User: The target is an ESAT-6-like protein from Acetivibrio, with this sequence: MANVIRITPVEVRNSARRIKDKSTEARIFLDTVQKEIDSLKSIWEGKAAQAYVDQFIALRKELEGKLNKCLEDLQLSLNSVADALEQADQEIANKLRK

The starting design is a 72-residue minibinder: SPAKKTYNKMDKAVRSFLKELAKIEKKVLKEMAGSKGYEEIAKIVMKAGEDVFKALEKLMKDAKAVIEEAKQ

The predicted pose of the binder on its target:
Amino acid sequence: MANVIRITPVEVRNSARRIKDKSTEARIFLDTVQKEIDSLKSIWEGKAAQAYVDQFIALRKELEGKLNKCLEDLQLSLNSVADALEQADQEIANKLRK
Amino acid sequence: SPAKKTYNKMDKAVRSFLKELAKIEKKVLKEMAGSKGYEEIAKIVMKAGEDVFKALEKLMKDAKAVIEEAKQ
Repeated sequence: MANVIRITPVEVRNSARRIKDKSTEARIFLDTVQKEIDSLKSIWEGKAAQAYVDQFIALRKELEGKLNKCLEDLQLSLNSVADALEQADQEIANKLRK
Repeated sequence: SPAKKTYNKMDKAVRSFLKELAKIEKKVLKEMAGSKGYEEIAKIVMKAGEDVFKALEKLMKDAKAVIEEAKQ
């Protein structure tokens, strides 16, 4: 059964939705980590503690920006594939009815 | 494929972030060694690093799985 793999527009669109769900899960988990790091403020005073917290925030913001763009591009790519599959199927059906 | 190109961009961003995070973790732990509260602070810093790594590793595995399903 090599090379016969069938995918539907619905399944592809579901994959795009799951990518968004996974992005949300990762963001929620990073929020939890942020709370752990913020707790350093209650037990560690000085420039080093604040520098570490600030650097983590800056790194996280940069990462989240890049990931959000990539995940959006991935969702667009998957939805474009679904659109192409629907168009091709509709064209075949149109030809068969005429 | 556009999806594979996007995955590679994600992988690069995640690897770069983890590398930079590890650098600031090492610097913090080195600079505070011997200070009061070192043990508790080091525990928090190291746990945060482990938790970030696990979250991003899971995200990358999940993204790869979704892309592989869409190819099928």

How does it sit on the target?

Reply: It lays two helices along a mostly helical, largely hydrophobic surface. The first runs from the target's Leu74, past Leu63 and Tyr52, to Trp44 in a loop. The second returns past the target's Leu40 and Phe29 to Ile19, forming salt bridges with its Glu36 and Arg18. These structures, and every shift in binding we discuss, come from computation rather than experiment.

User: What happens if the binder's Ile41 goes to Leu and Lys58 to Tyr?

Reply: The variant ranks lower, so the starting design remains the current lead. Ile41 rests against the target's Leu40, Ile43 and Trp44, while Lys58 sits near the like charge of target Lys22. The mutated binder cannot be placed reliably, so there are no new contacts to show which mutation is responsible.

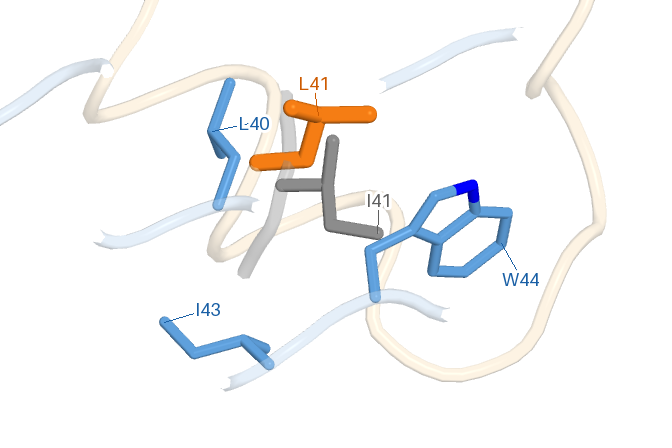
Ile41 to Leu, with the old side chain in gray, the new one in orange, and target Leu40, Ile43 and Trp44 in blue. Each close-up shows one of several predicted models, with close polar atoms joined by dashes; the text counts only contacts that most of the models share.

User: How about Glu20 to Gln with Ile44 to Leu?

Reply: The ranking hardly moves, and neither is kept. Gln20 touches target Leu59 as the glutamate does, and Leu44 takes over the contact with target Leu40. Both swaps roughly preserve size, which may explain the tolerance.

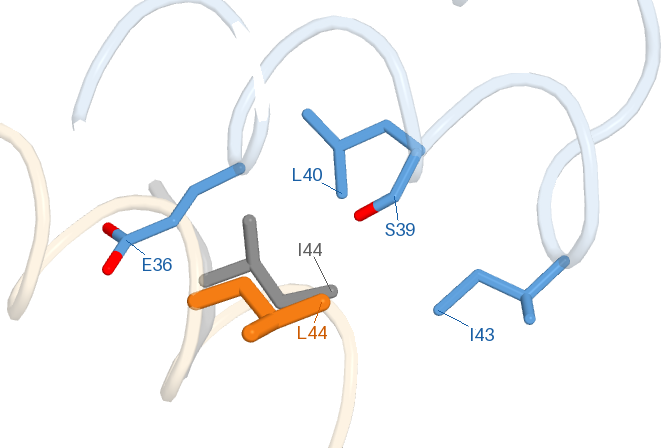
Ile44 to Leu, beside target Glu36, Ser39, Leu40 and Ile43.

User: And Leu21 to Met together with Glu25 to Met?

Reply: That pair gives a predicted loss and is dropped. In the current lead, Leu21 meets target Phe56 and Glu25 only grazes target Tyr52. A flexible methionine might fit Phe56 less snugly, but the variant has no dependable bound structure, and the mutations cannot be judged separately.

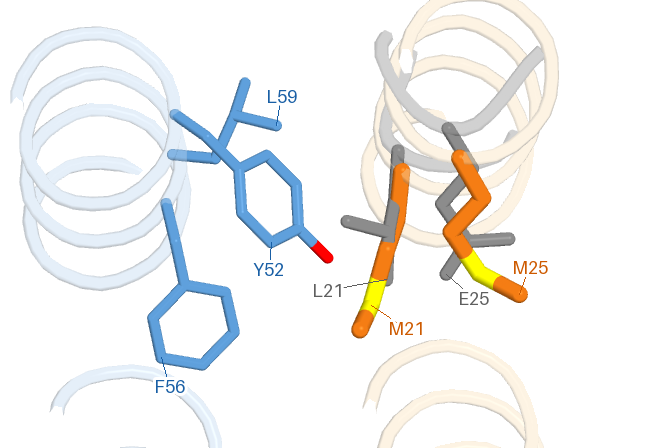
Leu21 to Met and Glu25 to Met, with target Tyr52, Phe56 and Leu59.

User: What does Glu20 to Lys do?

Reply: It ranks higher and becomes the current lead. Lys20 keeps the contact with target Leu59 and adds a salt bridge to target Glu62. Lysine suits such a spot, with a hydrocarbon stem for the leucine and a positive tip for the acid. Since the variant carrying neutral Gln20 ranks level, the benefit probably comes from adding positive charge rather than just removing negative charge.

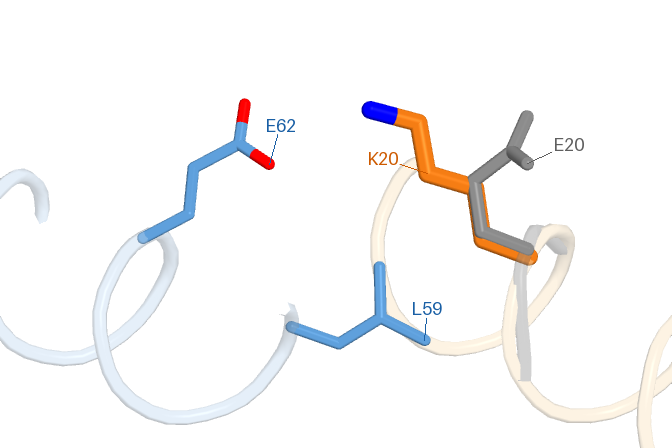
Glu20 to Lys, next to target Leu59 and Glu62.

User: What about Phe17 to Gln plus Met32 to Gln?

Reply: This ranks lower than the current lead. Phe17 lies against target Leu59 and Leu63, whereas Gln17 keeps Leu63, leaves Leu59 and hydrogen-bonds to target Glu62. Gln32 retains the methionine's contact with target Trp44 and adds a hydrogen bond to it.

Elsewhere, binder Leu21 shifts from target Phe56 to Leu59, binder Lys20 loses target Leu59, and binder Ile41 loses target Ile43. The hydrogen bonds seem not to repay the lost hydrophobic packing, though neither mutation can be blamed alone.

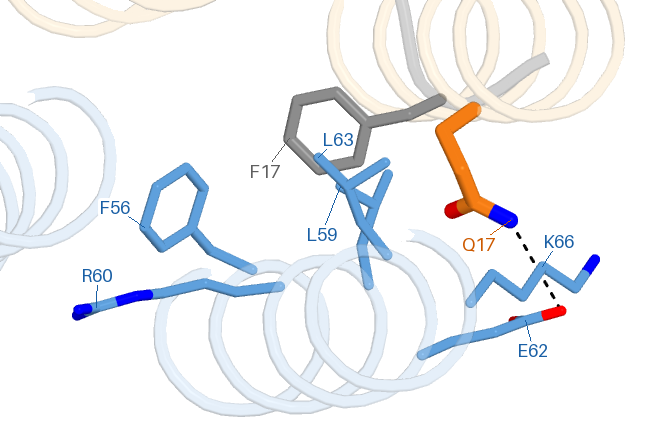
Phe17 to Gln, among target residues including Leu59, Glu62 and Leu63.

User: How does Ala63 to Arg fare?

Reply: The predicted loss is large. Ala63 only brushes target Ile19, and with arginine there, no reliable binding arrangement emerges. A long, charged side chain is probably hard to accommodate in this nonpolar patch.

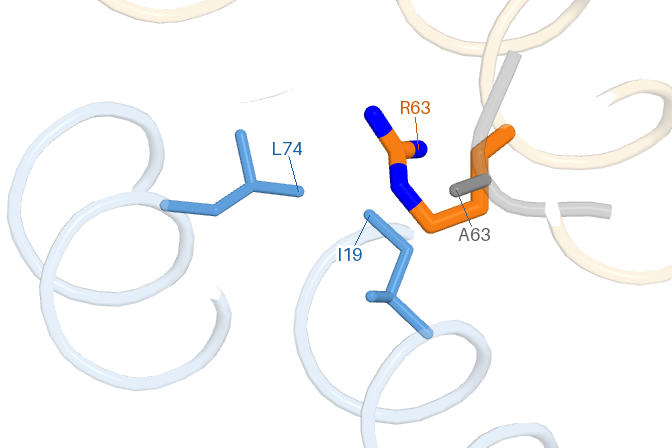
Ala63 to Arg, near target Ile19 and Leu74.

User: And Ile44 to Tyr?

Reply: It ranks lower, leaving the current lead in place. Tyr44 keeps the isoleucine's contact with target Leu40 and also reaches target Ile43, so the contacts do not explain the loss. Given that the variant with Leu44 ranks level, this site may prefer an aliphatic side chain to a bulky ring.

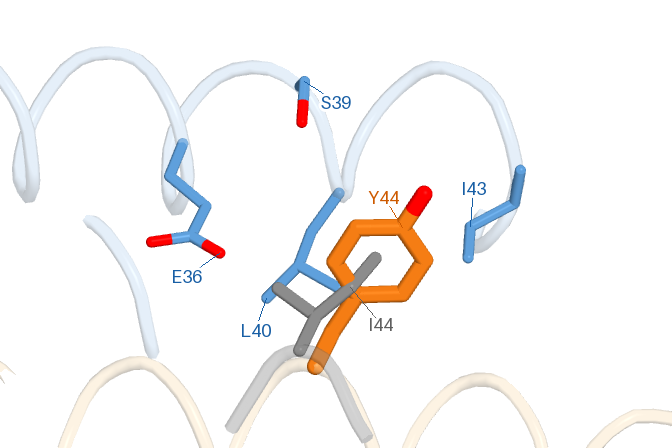
Ile44 to Tyr, with target Glu36, Ser39, Leu40 and Ile43.

User: What comes of Val28 to Met?

Reply: Predicted binding is essentially unchanged, so valine stays. Either side chain sits against target Trp44 and Tyr52. Binder Val45 picks up a contact with target Leu40, to no evident advantage.

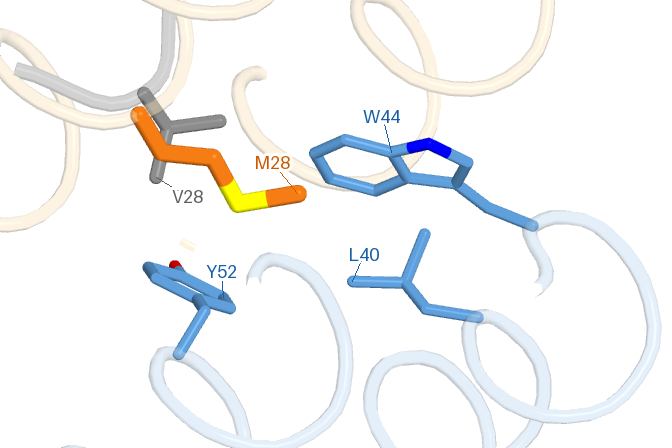
Val28 to Met, alongside target Leu40, Trp44 and Tyr52.

User: What if Ala70 goes to Tyr?

Reply: The variant ranks about level and is not kept. Ala70 scarcely reaches target Ile7 and Leu78, while the tyrosine settles against target Ile7 and Val12. Meanwhile, the salt bridge from binder Lys47 to target Glu36 disappears, perhaps offsetting the added packing.

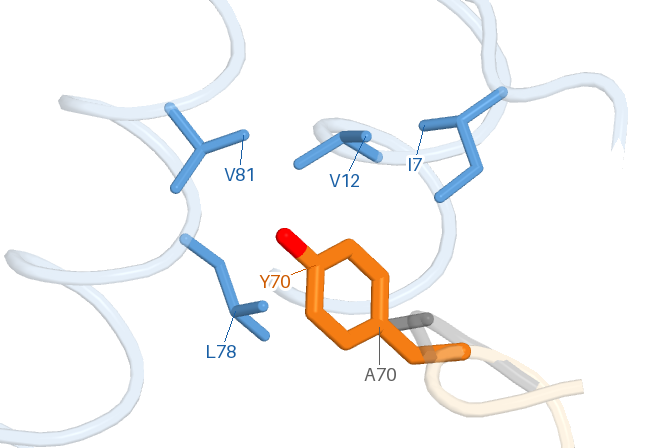
Ala70 to Tyr, with target Ile7, Val12, Leu78 and Val81.

User: How about Asp62 to Leu?

Reply: It ranks far lower. Asp62 lies against target Lys22 and forms a salt bridge with it, which leucine cannot do. Losing that charge pair is a plausible cause, although the variant's placement is too uncertain to confirm it.

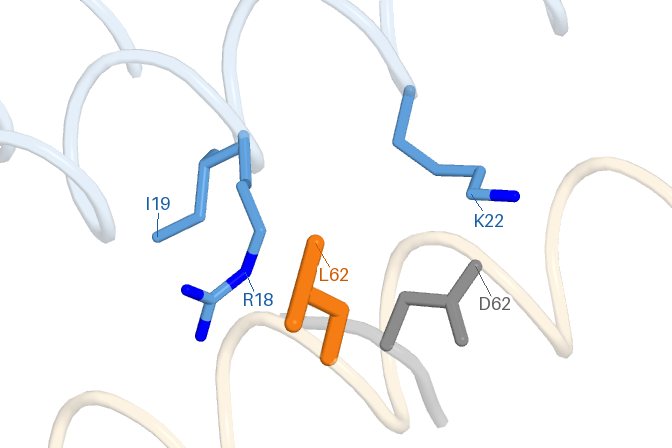
Asp62 to Leu, near target Arg18, Ile19 and Lys22.

User: And Ile41 to Gly?

Reply: This brings a large predicted gain, and Gly41 joins Lys20 in the current lead. Isoleucine presses on target Leu40, Ile43 and Trp44, which glycine hardly touches. Yet new contacts appear nearby: binder Glu25 meets target Tyr52, binder Glu31 meets target Ala48, and the backbone of binder Gly37 hydrogen-bonds to target Trp44.

Glycine usually destabilizes a helix, but here removing the side chain may let this end of the binder settle closer to the target. That would also fit the lower rank of the variant with Leu41, which retains the bulk.

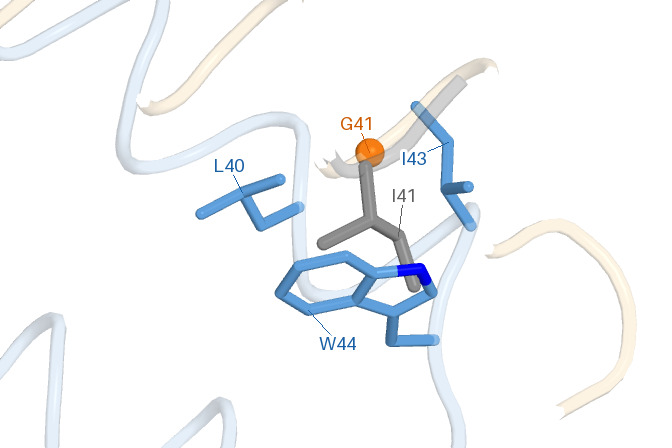
Ile41 to Gly, facing target Leu40, Ile43 and Trp44.

User: What does Val52 to Ala do?

Reply: There is no clear predicted gain or loss, and valine is retained. Val52 contacts target Leu30, Val33 and Phe56, while alanine merely skims the first two. That packing apparently contributes little on balance.

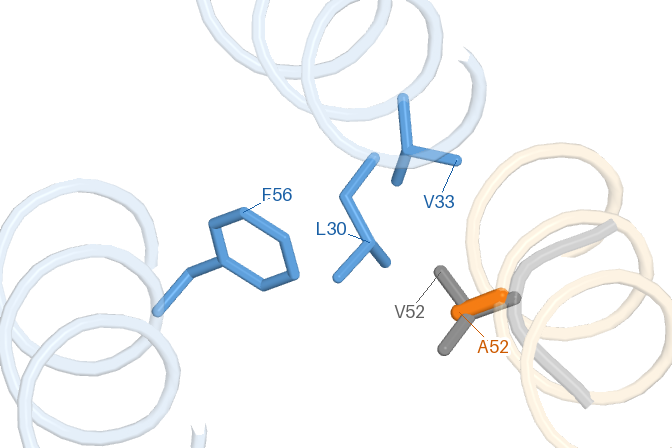
Val52 to Ala, with target Leu30, Val33 and Phe56.

User: And Val14 to Thr?

Reply: It ranks about the same, so the current lead stands. Both side chains make only glancing contact with target Leu63 and Leu67. Threonine resembles valine in shape, and its hydroxyl probably matters little so loosely engaged.

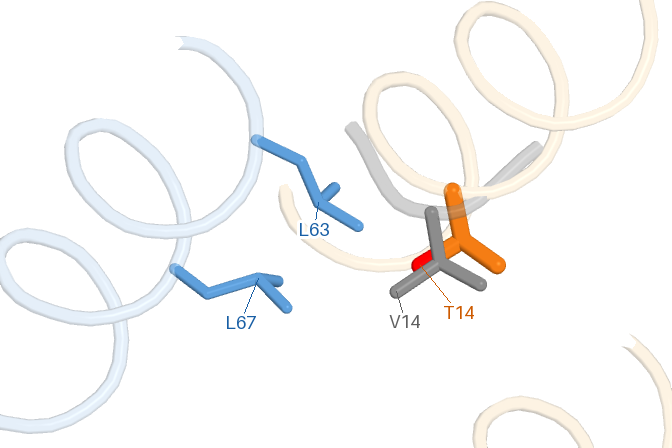
Val14 to Thr, near target Leu63 and Leu67.

User: What about Ala63 to Val with Ile67 to Leu?

Reply: Together they rank higher, and both enter the current lead. Val63 rests on target Ile19, which alanine only brushes. Leu67 keeps the isoleucine's contact with target Leu74 and extends to target Leu78. Binder Val52 loses target Leu30 and Phe56, contacts that already look dispensable from the Ala52 variant.

Better filling of this hydrophobic patch probably explains the predicted gain, though the credit cannot be divided. Unlike arginine at position 63, valine adds modest bulk without a charge.

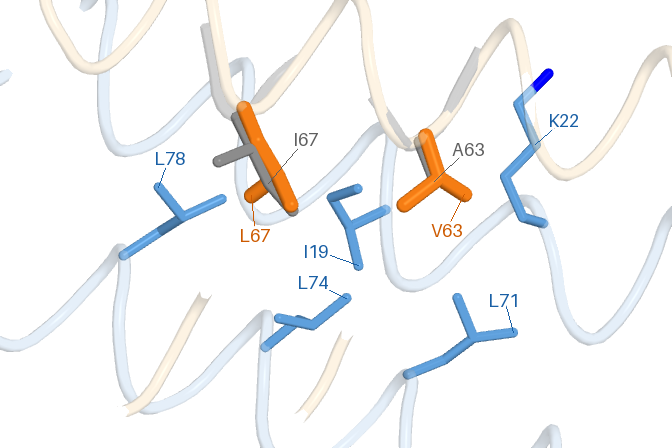
Ala63 to Val and Ile67 to Leu, among target residues including Ile19, Leu74 and Leu78.

User: How does Val28 to Ile compare?

Reply: The ranking holds steady, and the mutation is not adopted. Ile28 keeps target Trp44 and Tyr52 and adds target Ala48, but binder Glu31 loses its own contact with Ala48, which may make it an even trade. As with methionine, another aliphatic side chain seems to serve about as well as valine.

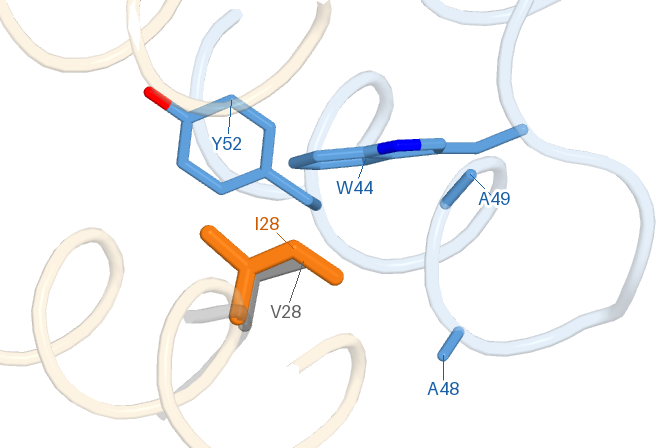
Val28 to Ile, beside target Trp44, Ala48, Ala49 and Tyr52.

User: And Glu31 to Lys with Gly34 to Lys?

Reply: This variant ranks alongside the current lead without replacing it. Lys31 touches target Ala48 just as glutamate does, and position 34, in the binder's loop, has no lasting target contact either way. Neither lysine finds an acidic partner on the target, which may be why the added charge does so little.

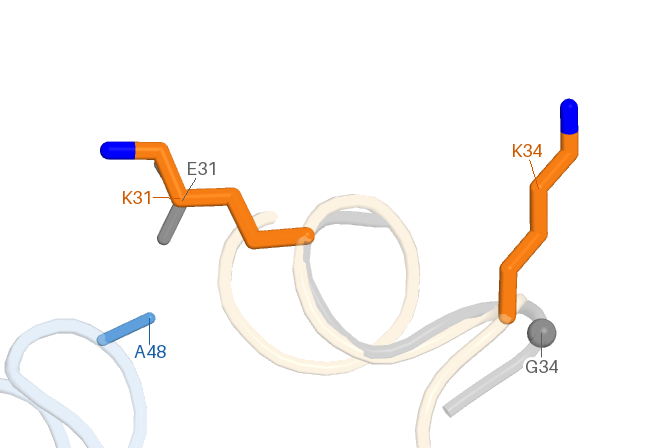
Glu31 to Lys and Gly34 to Lys, with target Ala48.

User: Which design ranks highest overall?

Reply: The one combining Glu20 to Lys, Ile41 to Gly, Ala63 to Val and Ile67 to Leu. It ranks far higher than the start, and its interface is predicted with confidence.

Its sequence is: SPAKKTYNKMDKAVRSFLKKLAKIEKKVLKEMAGSKGYEEGAKIVMKAGEDVFKALEKLMKDVKAVLEEAKQ

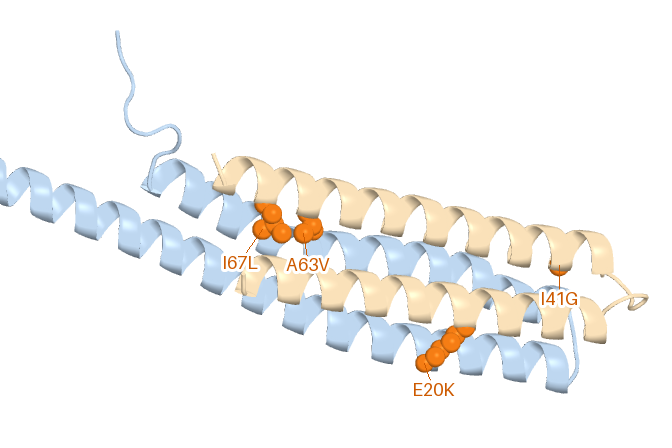
The whole final complex, with the target in pale blue, the binder in pale orange and the side chains that differ from the start as orange spheres.

User: What does this target want from a binder?

Reply: The predictions favor a long hydrophobic face with well-matched side-chain sizes. On the binder's first helix, Phe17 and Leu21 cover target Leu59, Leu63 and Phe56, while Val28 and Met32 meet target Trp44. On the second, they favor a medium aliphatic residue at 44 for target Leu40, and Val63 with Leu67 for target Ile19, Leu74 and Leu78. At binder position 41, glycine is strongly favored over isoleucine, apparently because it leaves room around target Trp44.

Charges are favored where they have partners, notably binder Lys20 with target Glu62 and binder Asp62 with target Lys22. Binder positions 14, 28, 31, 34, 52 and 70 tolerate the mutations tried without a predicted gain.

The predictions argue most strongly against arginine at binder position 63 and leucine at 62. They also disfavor bulk at 41, tyrosine at 44, paired methionines at 21 and 25, and paired glutamines in place of the hydrophobic residues at 17 and 32.